# Mutations in a minibinder designed against a Zn-ribbon OB-fold protein

Target sequence: MFVPREEGVALLTSCCDACGQVFFPRRQQCLKCGGATRDTEVGPAGRLFSFSTVHMPTVHFKPPYSVGLIELDDGLRIFSPISREEGQAFAVGMPMHARPRVLWTDESGEVDGFEFVPA

Starting binder sequence: DPNKIYWRINFKYKDGKEIKTGLLTAVFDKKEKTGKLVVLKGGYTLTIKVKDVTLQDVETMIDVLLPIFRN

Predicted complex (target, then binder):
């Protein structure tokens, strides 16, 4: 799904050879036109397209926490956990950066993922 | 409605020792290019509205939200 890089996280995507549609996670066949795809990568830079604060508790996440749509190069949008430091505010259009994050720990160990943060 | 695509997805989650059912609904309006997602879980409601989105954007949001709320 993603790989750590020195500059952050690279998201593992596919791009349709025929129409240029980009997919995350990777697909072997384009959902739009049915054509073959090639392996690509996007990120770690993106822009905040939309965000929400979640007040619904989960086993692994205590409210409040934030999620957002992140627009990457070529117009691909990823829905992701997002976080910020105290004193920062989320704003539509702001630069964001993907970084590794341990999402939670359970009996199988740490569950690795990624999140977007203000760049 | 020919302009709208709907999702209604039940999901399971743990509440203590009990297994309970939550509900995710979504609607994508392809004419207006809007999405509305609603999650109902344990008496809580989460509503997310987005505009200027595609069908793929809404599908991506559903795929991310379900694992967050399911155990």
């Amino acid at each position: 799904m993603f790989v750590p890089r020195e500059e952050g996280v690279a998201l593992l995507t596919s791009c349709c050879d025929a129409c240029g549609q980009v997919f995350f996670p990777r697909r072997q066949q384009c959902l739009k036109c049915g054509g073959a795809t090639r392996d690509t990568e996007v990120g770690p830079a993106g822009r905040l397209f939309s965000f929400s604060t979640v007040h619904m508790p989960t086993v692994h996440f205590k409210p409040p926490y934030s999620v957002g749509l992140i627009e990457l190069d070529d117009g691909l949008r990823i829905f992701s956990p997002i976080s910020r430091e105290e004193g920062q505010a989320f704003a539509v259009g702001m630069p964001m950066h993907a970084r590794p994050r341990v999402l939670w720990t359970d009996e199988s160990g740490e569950v690795d993922g990624f999140e977007f943060v203000p760049a | 409605d020919p302009n709208k695509i709907y999702w209604r997805i039940n999901f399971k989650y743990k509440d203590g020792k009990e297994i309970k059912t939550g509900l995710l609904t979504a609607v994508f309006d392809k004419k207006e290019k809007t999405g509305k997602l609603v999650v109902l879980k344990g008496g809580y409601t989460l509503t997310i509205k987005v505009k200027d989105v595609t069908l793929q954007d809404v599908e991506t949001m559903i795929d991310v939200l379900l694992p967050i709320f399911r155990n």

The target was a Zn-ribbon domain-containing OB-fold protein from Burkholderiaceae, possibly represented by a single domain, and the binder had 71 residues. Every structure and effect below came from a computer model's assessment of the complex, and none was measured.

The site spanned several target strands and an adjoining loop. The binder's third and fourth strands lay against target Val54, Met56 and Pro57. Its helix covered a hydrophobic surface including target Phe61, Leu69 and Phe79, and made polar contacts with Gln21 and Arg77. Each variant was built on the running best, initially the starting design, and compared with it.

## Variant 1: Y44Q

Binder Tyr44, on the fourth strand, packed against target Met56 and Pro57. Replacing it with glutamine left predicted binding essentially unchanged, and the starting design was retained. Gln44 only grazed target His55, Met56 and Pro57, which suggested that the ring's packing on this loop was dispensable.

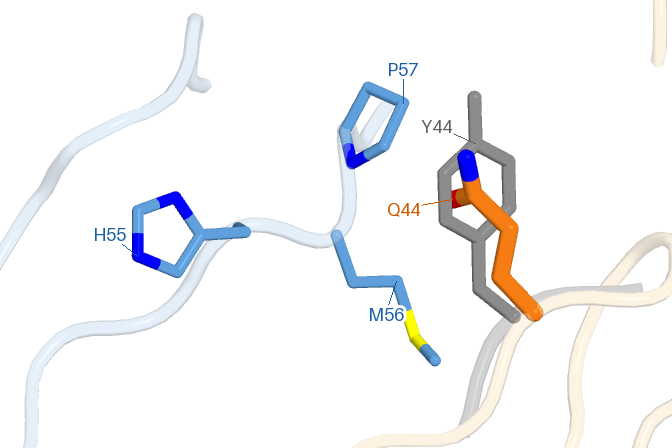
Y44Q beside target His55, Met56 and Pro57, with the old side chain in gray, the new one in orange and target residues in blue. Throughout, dashed lines are the polar contacts of just the one model drawn; the description keeps to bonds found in a majority of the models.

## Variant 2: D57M

In the binder's helix, Asp57 lay against target Arg77 and formed a salt bridge with it. With methionine here, the design was predicted to bind far worse and was dropped. The model could not place the binder reliably. Methionine has no charge to pair with arginine, so loss of the salt bridge was a likely cause.

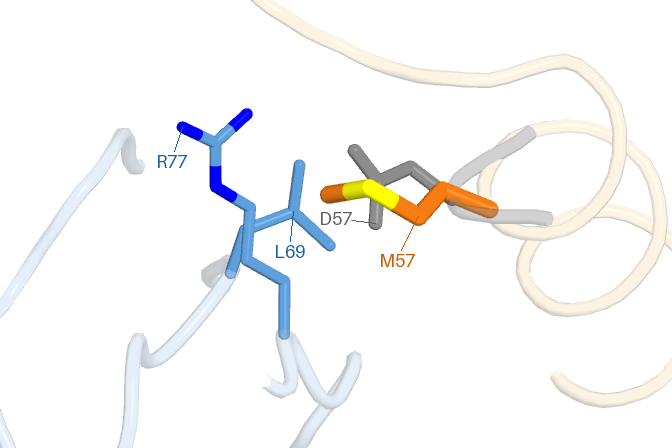
D57M with target Leu69 and Arg77.

## Variant 3: V64I

Binder Val64 rested on target Phe79 from the middle of the helix. Lengthening it to isoleucine caused a large predicted loss, so valine stayed. No dependable pose emerged. Since isoleucine is also hydrophobic and branched, the fit against Phe79 may simply have left no room for another carbon.

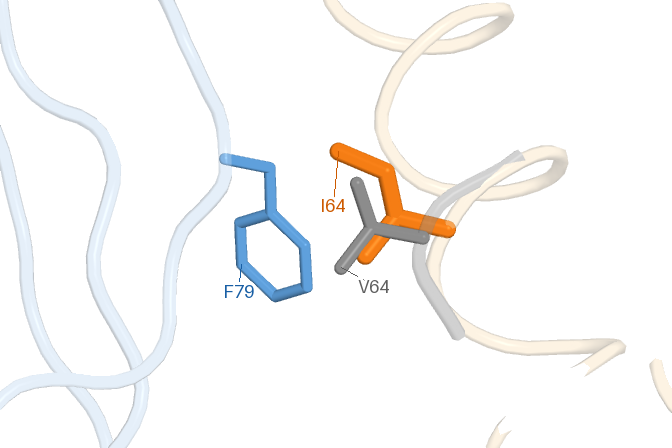
V64I with target Phe79.

## Variant 4: P67F

Binder Pro67, late in the helix, had no consistent contact with the target and was changed to phenylalanine. This variant came out ahead in the prediction and became the running best. Phe67 packed against target Leu103 and Trp104, and binder Ile68 added a contact with target Tyr65. The ring probably helped by covering more hydrophobic surface. Removing proline, which cannot donate a backbone hydrogen bond, may also have steadied the helix.

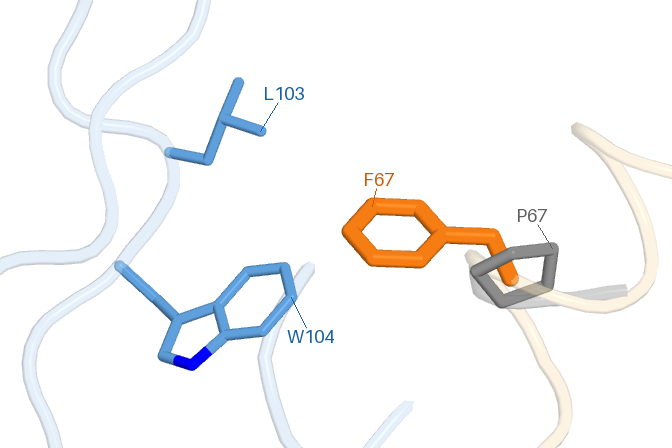
P67F with target Leu103 and Trp104.

## Variant 5: I48T

Ile48, on the binder's fourth strand, packed against target Ser52 in the running best. The predicted effect of substituting threonine was strongly negative, and the mutation was discarded. Thr48 scarcely reached Ser52. Although a hydroxyl might seem a natural partner for serine, the position appeared to need the bulk and nonpolar surface of isoleucine.

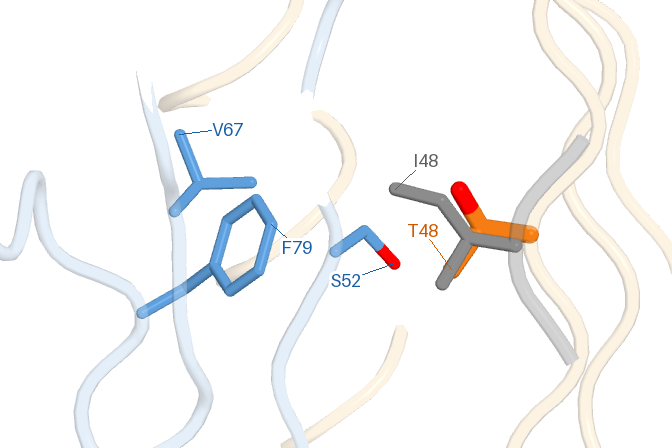
I48T with target Ser52, Val67 and Phe79.

## Variant 6: K41M and M61W

Binder Lys41, on the third strand, lay along target Met56 and hydrogen-bonded to the backbone of Pro57, while binder Met61 in the helix packed on target Leu69 and Phe79. They were changed to methionine and tryptophan, respectively. The pair fell far behind in the prediction and was not kept. The binder's placement became uncertain. Methionine could not replace the lysine's side-chain hydrogen bond, and a rigid tryptophan might have crowded the space that flexible Met61 had filled, but the two effects could not be separated.

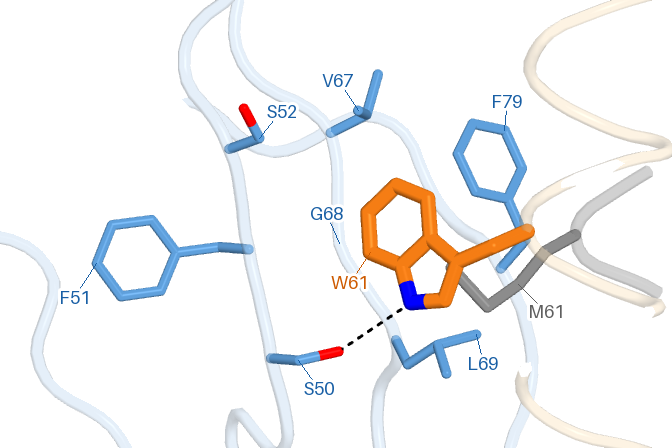
M61W with target Ser52, Val67, Leu69 and Phe79 among the surrounding residues.

## Variant 7: D57E

Binder Asp57, the salt-bridge partner of target Arg77, was extended by one carbon to glutamate. This was predicted to weaken binding, and aspartate was retained. Glu57 still packed and paired with Arg77, and binder Asn71 picked up a contact with target Trp104, so the contacts did not explain the loss. The longer, more flexible side chain may have held the charge less favorably.

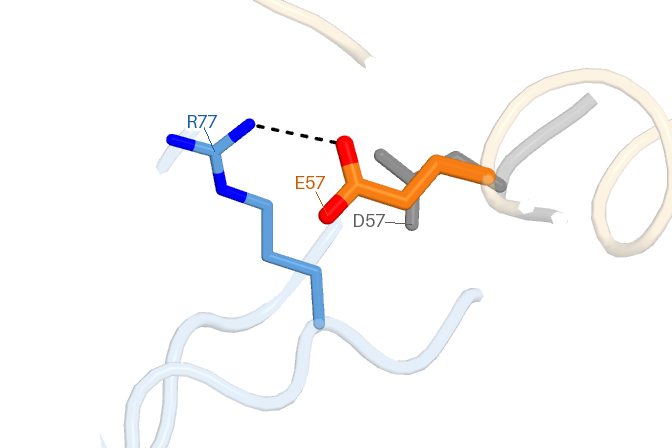
D57E with target Arg77.

## Variant 8: D57E and L65F

The same glutamate substitution opposite target Arg77 was combined with phenylalanine at binder Leu65, a helix residue that packed on target Phe79. A large predicted loss followed, leaving the running best in place. The model found no trustworthy arrangement of the complex. Because D57E alone had cost less, L65F probably added to the damage, perhaps by forcing a bulky ring between the helix and the target.

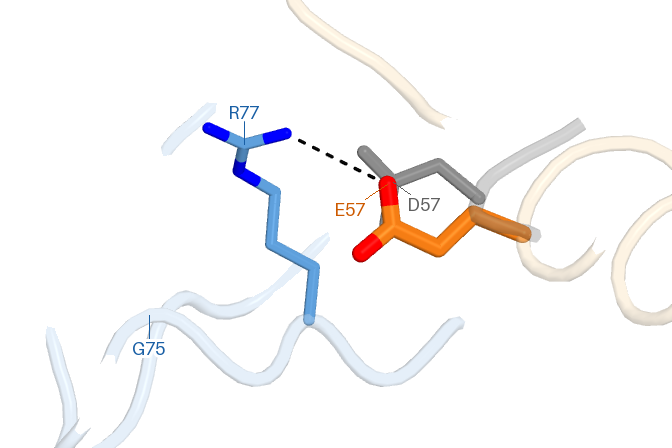
D57E with target Gly75 and Arg77.

## Variant 9: F69L

Binder Phe69, at the end of the helix, touched target Val54, Met56 and Thr58. With leucine in its place, the design was predicted to bind better and became the running best. Leu69 kept only the Met56 contact. However, binder Leu46 now also reached Met56, and binder Asn71 packed on target Trp104 and made a backbone-to-backbone hydrogen bond with target His60. The smaller side chain may have let its neighbors settle closer to the target.

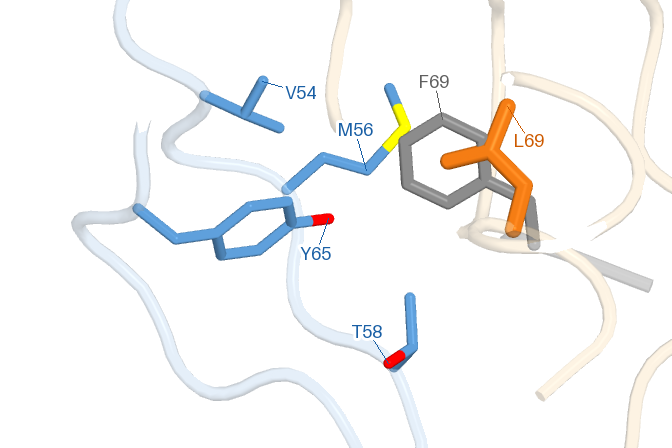
F69L with target Val54, Met56, Thr58 and Tyr65.

## Variant 10: D52V and Q56V

Binder Asp52, in the loop before the helix, made a backbone hydrogen bond to target Arg77, and binder Gln56 in the helix hydrogen-bonded to target Gln21. Both were replaced by valine. The combined predicted effect was negative, and neither mutation was carried forward. Val52 preserved the backbone bond, but Val56 had no lasting target contact, and binder Thr60 lost its packing on target Ile78. The missing Gln21 bond was a plausible cause, though neither valine was tested alone.

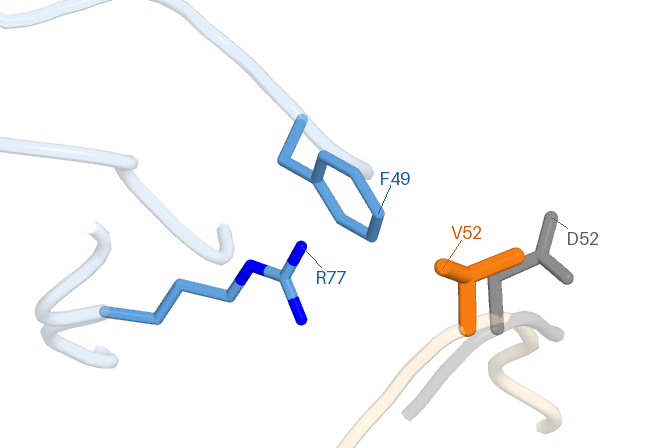
D52V with target Phe49 and Arg77.

## Variant 11: M61A and I68V

Two residues of the binder's helix were shortened: Met61, which packed on target Leu69 and Phe79, to alanine, and Ile68, which packed on target Phe61 and Tyr65, to valine. The variant was predicted to bind much worse and was set aside. Ala61 retained Phe79 but no longer reached Leu69, while Val68 kept both aromatic partners. Together the smaller side chains probably left the hydrophobic interface underfilled.

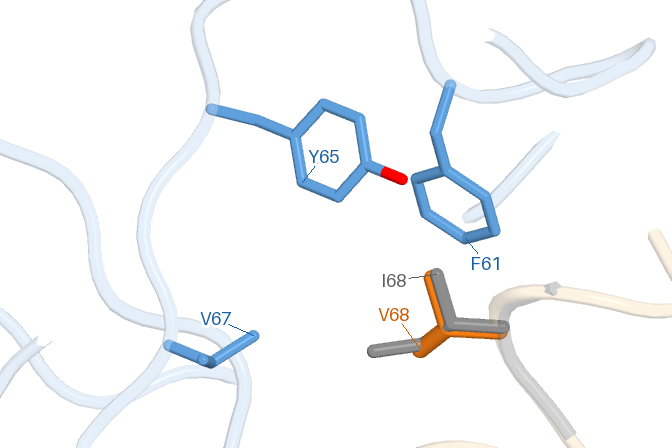
I68V with target Phe61, Tyr65 and Val67.

## Variant 12: N71M

The binder's last residue, Asn71, packed on target Trp104 and shared a backbone hydrogen bond with target His60. Changing it to methionine was predicted to weaken binding greatly, so asparagine stayed. Met71 packed on both His60 and Trp104, and its backbone bond shifted to target Val59. These contacts offered no clear explanation for so large a loss.

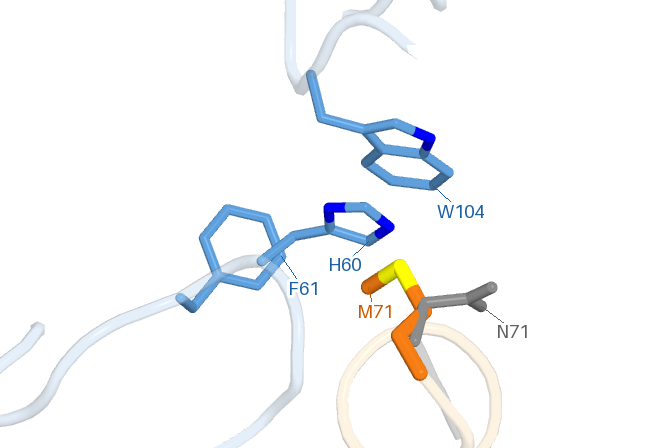
N71M with target His60, Phe61 and Trp104.

## Variant 13: G22A and T60A

Binder Gly22, on the second strand, had no regular target contact, whereas binder Thr60 in the helix packed on target Ile78 and Phe79. Converting both to alanine produced a predicted gain, and this became the running best. Ala22 remained out of contact and Ala60 only brushed Phe79, so added packing at these positions did not account for the result. Alanine favors helices more than threonine does, and replacing glycine can stiffen a strand. Either or both might have contributed.

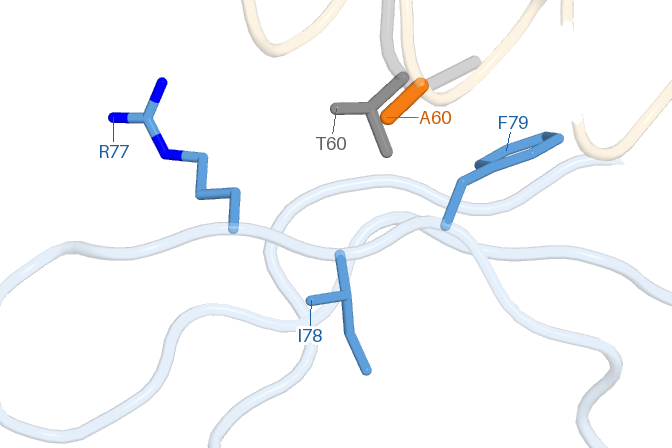
T60A with target Arg77, Ile78 and Phe79.

## Variant 14: Y44I and V50L

On the binder's fourth strand, Tyr44 packed on target Met56 and Pro57, and Val50 lightly touched target Ser50 and Leu69. They became isoleucine and leucine, respectively. This design came out behind in the prediction and was not adopted. Ile44 kept only Met56, and Leu50 grazed only Ser50. Target Leu69 lost its contact with binder Met61 and gained one with binder Asp57, while binder Asn71 added a backbone hydrogen bond to target Thr58. Given the earlier tolerance of Y44Q, disturbed packing around Leu50 was a reasonable suspect, but it was not isolated.

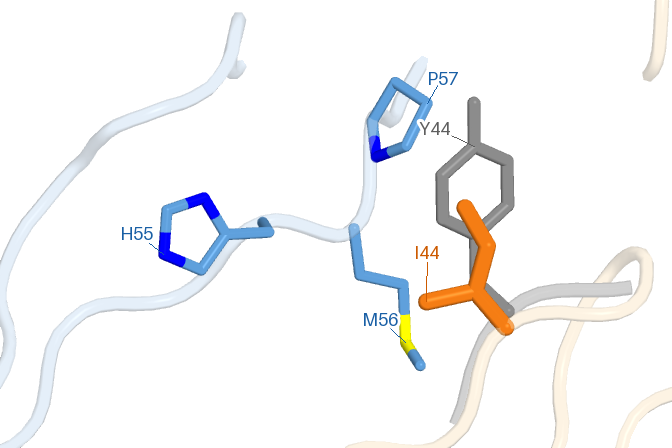
Y44I with target His55, Met56 and Pro57.

## Variant 15: D57G and L69K

Binder Asp57, paired with target Arg77, was changed to glycine, and binder Leu69, packed on target Met56, to lysine. The predicted loss was large, and both mutations were dropped. The model gave no reliable pose. Glycine removed the salt-bridging group and tends to loosen helices, while lysine put a charge at a hydrophobic contact. Either could have been responsible.

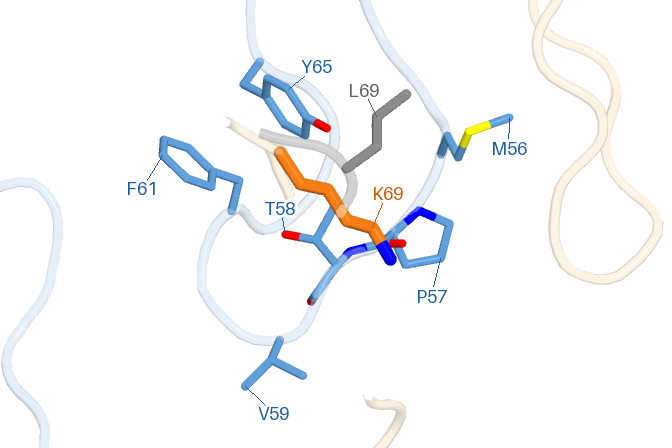
L69K laid onto the earlier design's pose, with target Met56, Pro57, Thr58, Val59, Phe61 and Tyr65.

## Variant 16: A60I and I68V

Binder Ala60, which just reached target Phe79, was enlarged to isoleucine, and binder Ile68, against target Phe61 and Tyr65, was trimmed to valine. The variant came out far behind in the prediction and was discarded. Ile60 made only glancing contact with target Arg77 and Phe79, and Val68 kept both partners. Isoleucine may have suited the helix less well than alanine. Alternatively, Val68 may have packed too loosely: both variants containing it suffered large predicted losses, although it was never tested alone.

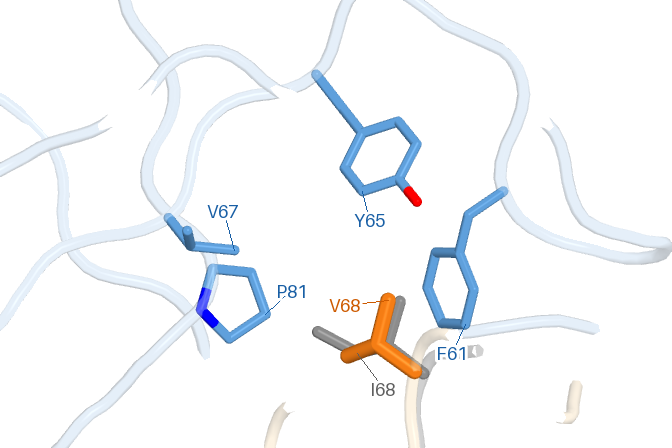
I68V with target Phe61, Tyr65, Val67 and Pro81.

## Variant 17: D52N

Binder Asp52, whose backbone hydrogen-bonded to target Arg77, was replaced by its neutral counterpart, asparagine. The predicted effect was negligible, and the running best stood. Asn52 kept the bond, as valine had, consistent with a main-chain contact that did not need a negative charge.

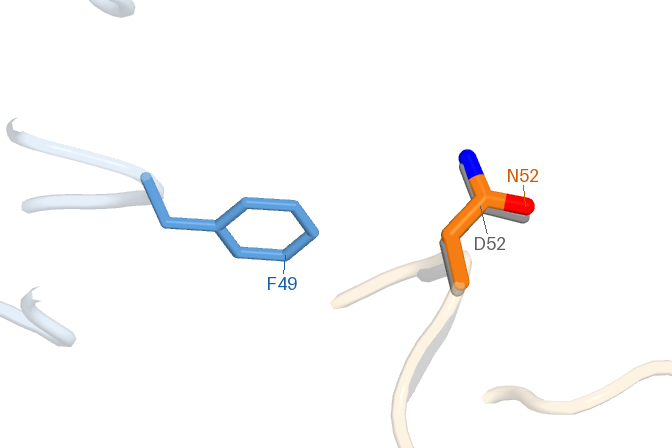
D52N with target Phe49.

## The final design

The best design overall was variant 13, carrying G22A, T60A, P67F and F69L. It was predicted to bind far better than the starting design, and its interface was modelled with confidence.

Final binder sequence: DPNKIYWRINFKYKDGKEIKTALLTAVFDKKEKTGKLVVLKGGYTLTIKVKDVTLQDVEAMIDVLLFILRN

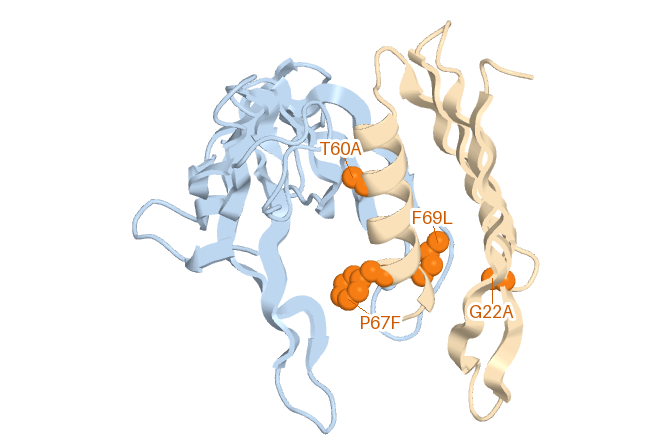
The whole final complex, with the target in pale blue, the binder in pale orange and side chains that differ from the start as orange spheres.

## What the predictions favored at this site

The predictions favored a closely fitted hydrophobic helix face, with binder Met61, Val64 and Leu65 on target Phe79, and binder Ile68 on target Phe61 and Tyr65. Variants that enlarged or trimmed these residues all showed large predicted losses, though only V64I was tested singly. Binder position 67 benefited from an aromatic ring against target Leu103 and Trp104, while position 69 did better with leucine than phenylalanine against target Met56. Binder position 48 preferred isoleucine to threonine, and alanines at 22 and 60 were favored as a pair.

Among the polar contacts, the clearest preference was for a short acidic side chain at binder position 57, opposite target Arg77. Asparagine was preferred to methionine at binder position 71. The hydrogen bonds from binder Lys41 and Gln56, to target Pro57 and Gln21, seemed worth preserving on the weaker evidence of paired mutations, whereas binder positions 44 and 52 accepted glutamine and asparagine, respectively. Above all, the predictions argued against altering the salt bridge, crowding target Phe79 or thinning the hydrophobic packing around it.